# Nanobody substitutions at the surface of an RlpA family protein

The nanobody covered a surface where helices, a short stretch of strand and neighbouring loops present hydrophobic side chains among polar and charged ones. This surface belongs to a septal ring lytic transglycosylase RlpA family protein from Aquirufa.

Target sequence: MRILFFLFFSFSVCAQVQKGQASFYSNRLKGHRTSSGEKYNPAKFTAAHRKLPFNTWVEVYMPKTKKTTFVRIIDRGPHSRKRIIDVSRAAAKDLGLIPYGFSMVHIKPVTEKSRIDSLNAMESAEIYEFEPKSATSDSLSRNPQ

Starting nanobody (VHH) sequence: QVQLQESGGGLVQAGGSLRLSCTTSGFFSNIYGMSWFRQAPGEEREFVGAIYVGNGATDYADSVKGRFTISRDNAKNTFYLQMNSLKTEDTAVYYCARSLGVFPRTNAAVWGQGTQVTVSS

Folding the sequences together gives this model.
């Protein structure tokens, strides 16, 4: 007797887009230990999700701004069923989310290994801005490094 | 506003090399990274590679990994695409792009005029 397991639906579920509200962490949570044991760093691209495995990279699209960012799951929550993800401040800034407080997003786990490897290599962005030098000498920085 | 200008394109034999340059001008803020895209006739614009300004990390399309290298000259506001071991399939108009977000592969929004690369067999 042969039982054929069609795993096709299982893989499709893992790749499905989830839609819902996103918000972001308060800066007052800087340095607090998250559910994964990693401390919250507002300059990293991280998030809370109720079920996705820790260290999963997630693509986050915000239709209102048409911007896409990526976050690594390090925490559990949000516990409100209206929200599907709480992102770090750096990720919220990249999405243009901060002025809105919360907004609809579409999220999808990143599953391609080459993309995961690239995301891991790029992880360490901070929310500080540097104006590039051009024809003027005017340079502004919120937090010089 | 910000202007991007590609240069260094041309005709090259298969197996050859070219270096493209992307020079930025004008005043701008929120520069997180620069990317290279290409477009062959009748095709959609395709990601080639990117560099993050903050930490210098790079990201490449699988089709060019090991053959193409992105670098920058911090003193000149210039980004380079070194293309080695060129193939006829690399024939395209090459664009540099400024990202409006931290992840330049998905957020390219400000484009240069493009420079033609033609690889003959």

All structures and binding outcomes were computational predictions, and none was measured. Each round made one substitution in the parent, the best design up to that point. Nanobody numbering is sequential and follows no antibody scheme.

## CDR3 and CDR2 against the strand and helix

In round 1, T106I in CDR3 was predicted to diminish binding and was not kept. The threonine had rested against target F70 on the strand, whereas the isoleucine variant could not be placed reliably. Both side chains are beta-branched, so the added bulk or the missing hydroxyl may have been responsible.

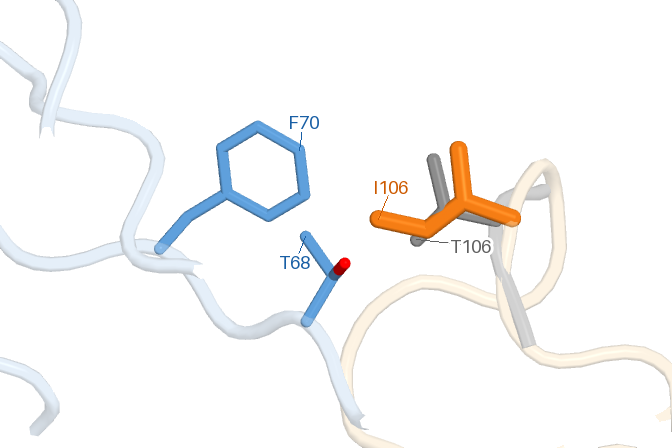
T106I laid onto the parent's pose, with the old side chain in gray, the new one in orange and target T68 and F70 in blue. Throughout, dashed lines are the polar contacts of just the one model drawn; the text follows the consensus of the predictions, so the two can differ.

In round 2, A57V in CDR2 was predicted to boost binding, and this variant became the parent. Alanine had only grazed target A121 and M122, while valine sat firmly against both, probably because its extra methyl groups filled space along the helix. The binder also shifted, and its framework D62 gained a hydrogen bond to target S114.

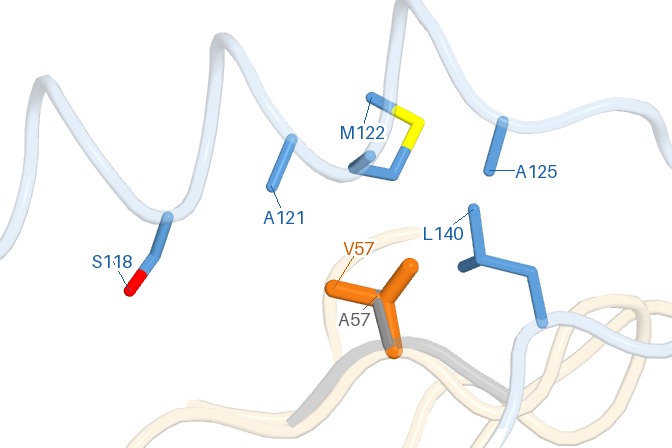
A57V near target S118, A121, M122 and A125, with the old binder laid onto the new pose.

## CDR3 at the hydrophobic patch, and CDR1

Round 3 tested F103G in CDR3, which was predicted to be strongly deleterious and was discarded. The phenylalanine had contacted target F45, T69, F70, L119 and M122, bridging loop, strand and helix. Glycine offers no side chain to cover this largely nonpolar patch, and no dependable binding mode emerged.

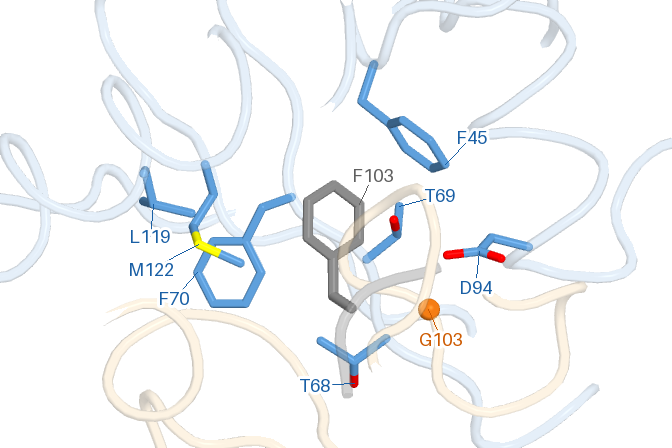
F103G among target F45, T69, F70, L119 and M122.

The round 4 variant, N30M in CDR1, was predicted to bind far worse, so the parent stood. Asparagine had made only glancing contact with target F130, and the position of the methionine variant was uncertain. So slight a contact does not explain so large a loss.

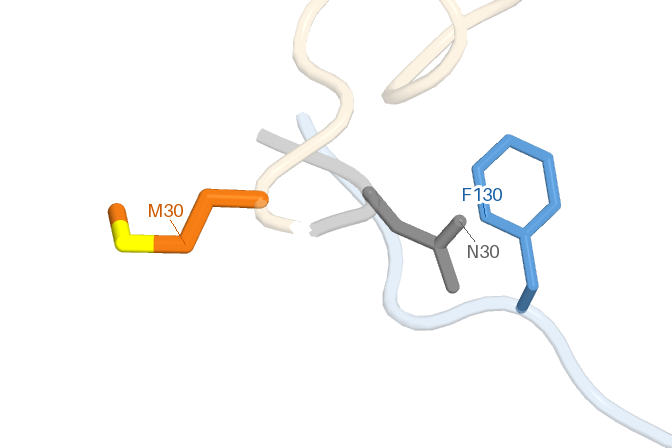
N30M beside target F130, with the variant laid onto the parent's pose.

In round 5, F103L was predicted to diminish binding sharply and was rejected. Leucine preserved hydrophobic character, yet the variant had no well-defined placement. Together with the glycine result, this suggested that the patch around target F45, F70 and L119 needs the breadth and flat shape of an aromatic ring.

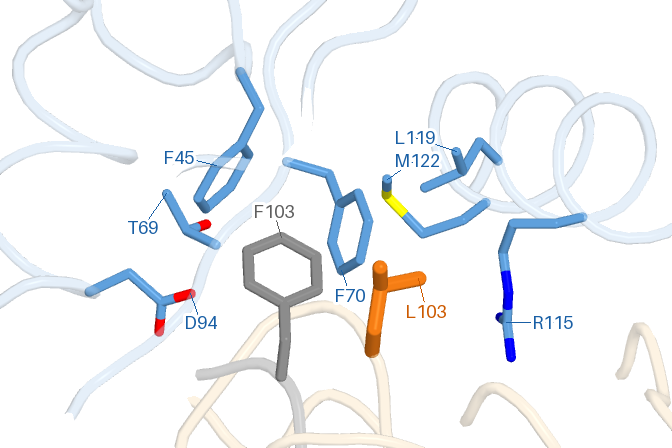
F103L with target F45, T69, F70, L119 and M122.

## The strand lysine and the helical face

L100D in CDR3 was predicted to be beneficial in round 6 and was carried forward. Leucine had scarcely reached target K67, but in the shifted pose the aspartate residue formed a backbone hydrogen bond with it. A carboxylate plausibly suits the surroundings of a positively charged lysine better than a hydrocarbon does, although no salt bridge was modelled.

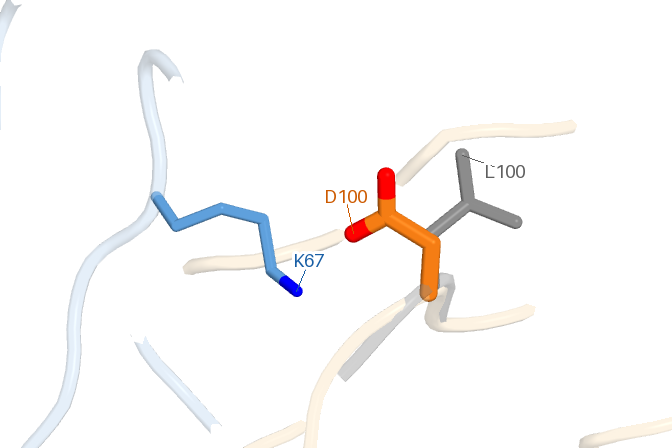
L100D beside target K67, with the old binder laid onto the new pose.

In round 7, the CDR2 variant N55H was predicted to bind better and became the parent. Asparagine had contacted target A125 and hydrogen-bonded to the backbone of target E126. After a change in pose, histidine lacked that bond but lay against both target M122 and A125. The ring's broader contact with the helix may have outweighed the lost bond.

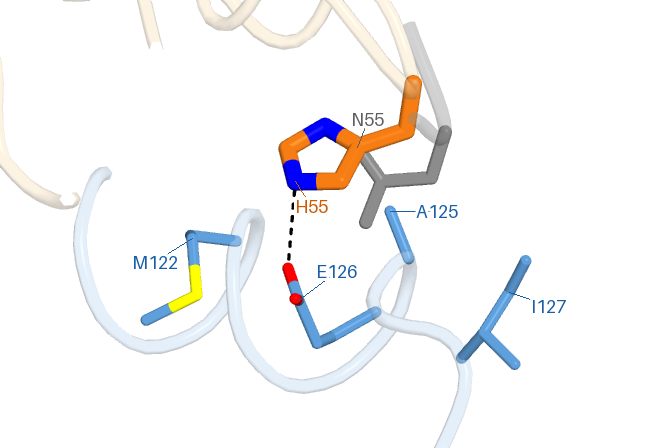
N55H with target M122, A125, E126 and I127.

Round 8 introduced R105Y in CDR3, which was predicted to be deleterious and was dropped. The arginine had lain against target R115 despite their shared positive charge. Tyrosine removed that repulsion, kept the contact and added another with target F70, while the binder moved. These apparently favorable changes do not account for the outcome.

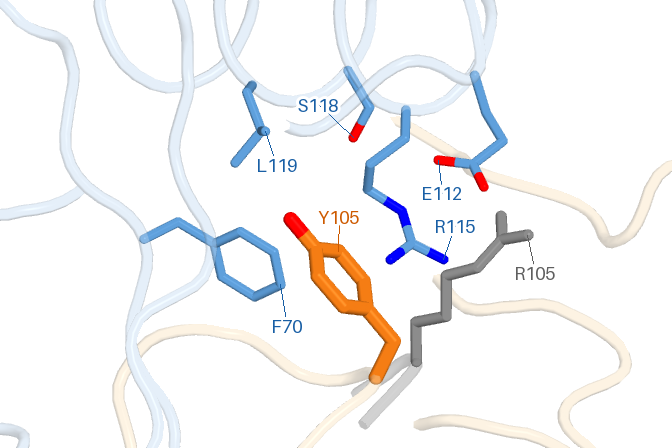
R105Y with target F70, E112, R115, S118 and L119.

## CDR1 and CDR2 at the rim

In round 9, F28T in CDR1 was predicted to boost binding and was retained. Neither residue touched the target consistently, so the contacts offer no explanation. An indirect effect on the shape of the loop is possible.

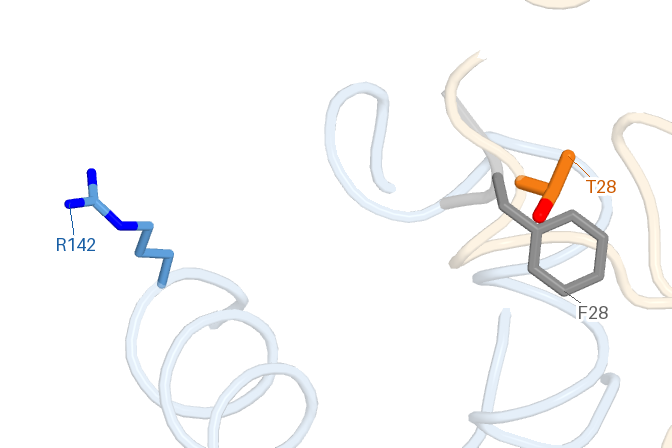
F28T shown with target R142.

G54P in CDR2, tested in round 10, was predicted to diminish binding greatly and was not adopted. Glycine had made no persistent contact, and proline only brushed target E129 and F130. As the pose changed, binder H55 and V57 lost their packing against target M122, while binder Y52 and H55 met target I127. Proline restricts the backbone and may have bent CDR2 away from its fit on the helix.

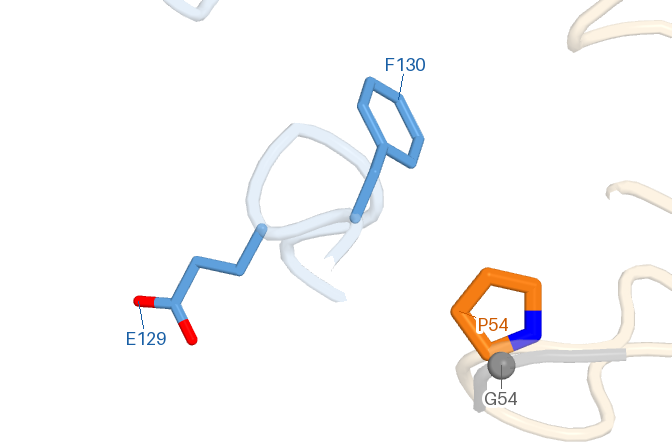
G54P near target E129 and F130, with the old binder laid onto the new pose.

## Contacts with target K67 and M122

In round 11, the reversion D100L was predicted to bind far worse, and aspartate stayed. Leucine kept the backbone hydrogen bond to target K67 but lost the packing that aspartate made against that lysine in this parent. The binder also shifted, taking its H55 from target M122 to I127. The backbone bond alone therefore seemed insufficient to explain the preference for aspartate.

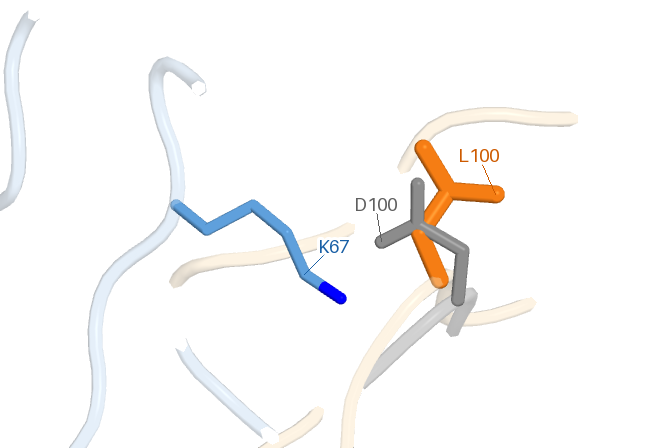
D100L beside target K67.

Y52V in CDR2 was predicted to be highly deleterious in round 12 and was set aside. Tyrosine had pressed against target M122, and the valine variant yielded no trustworthy complex. Aromatic rings pair well with methionine, and the much shorter valine probably could not supply the same reach or surface.

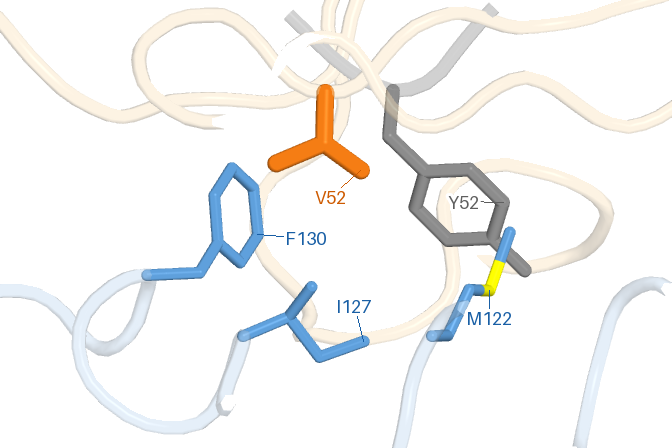
Y52V with target M122, I127 and F130.

In round 13, D100Q was predicted to diminish binding severely, leaving the parent unchanged. Like leucine in round 11, glutamine preserved the backbone hydrogen bond to target K67 in an altered pose but did not pack against it. Polarity was apparently not enough, which pointed to aspartate's negative charge, its short length or both.

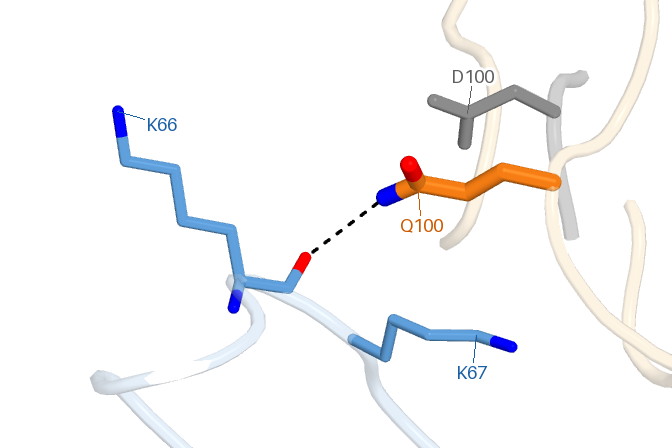
D100Q near target K66 and K67.

## CDR2 at the end of the helix

The round 14 variant, H55F, was predicted to bind worse and was not kept. The parent's histidine had contacted target M122, A125 and F130. Phenylalanine instead met target R142 in a shifted pose, while binder Y52 and V57 picked up target I127. A ring alone did not reproduce the fit, suggesting that histidine's smaller size or polar nitrogens mattered.

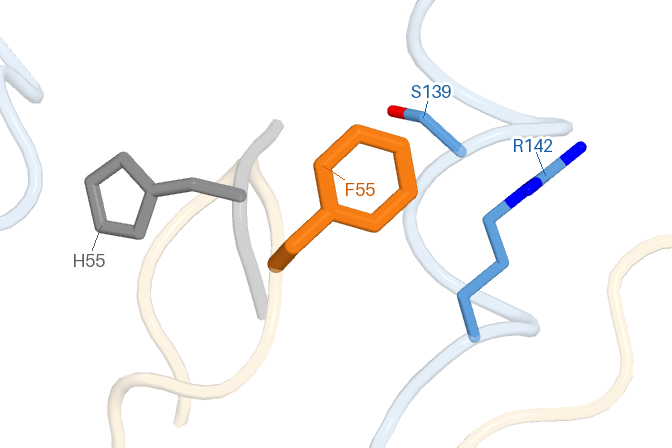
H55F near target S139 and R142, with the old binder laid onto the new pose.

In round 15, the reversion H55N was predicted to be deleterious, so histidine remained. The binder moved, and asparagine lay against target A125 and I127 without histidine's contacts to target M122 and F130. This agreed with round 7 and supported the inference that a compact, polar ring suits this part of the helix.

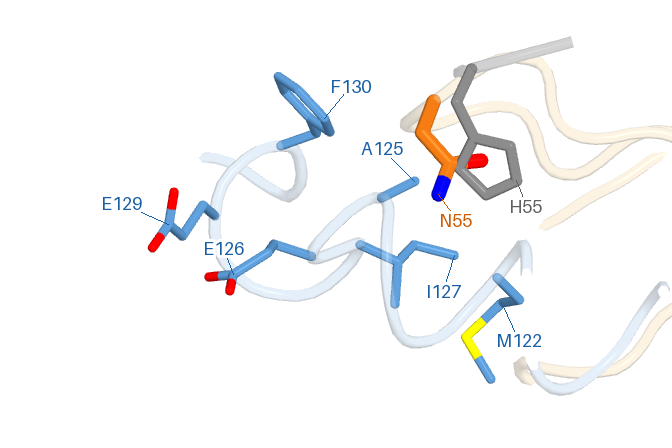
H55N with target M122, A125, I127 and F130.

## The interface as a whole

The best design was the round 9 variant, carrying F28T, N55H, A57V and L100D. It was predicted to bind far better than the starting nanobody, and its interface was modelled with confidence.

Final sequence: QVQLQESGGGLVQAGGSLRLSCTTSGFTSNIYGMSWFRQAPGEEREFVGAIYVGHGVTDYADSVKGRFTISRDNAKNTFYLQMNSLKTEDTAVYYCARSDGVFPRTNAAVWGQGTQVTVSS

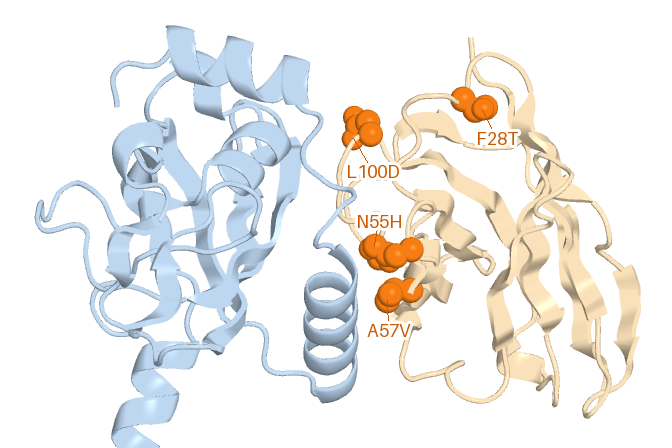
The final complex, with the target in pale blue, the binder in pale orange and the side chains that differ from the start as orange spheres.

The predictions favor a binder with two aromatic anchors: F103 across the patch formed by target F45, T69, F70, L119 and M122, and Y52 against target M122. Along the same helix, they favor a small branched hydrophobe at binder position 57 and histidine at 55. Beside target K67, they favor a short, acidic aspartate at binder position 100 over leucine or glutamine. Threonine is preferred at binder position 106, against target T68 and F70, while binder T28 and R105 are preferred for reasons the contacts leave unclear.

Hydrogen bonds from binder D59, D62, V102 and N107 to target S118, S114, D94 and T68, respectively, completed the modelled interface, although those positions were not varied. The predictions argue against shrinking either aromatic anchor, placing proline at binder position 54 or drawing CDR2 away from target M122. They also caution against adding hydrophobicity without regard to fit, since T106I, N30M and H55F were each predicted to diminish binding.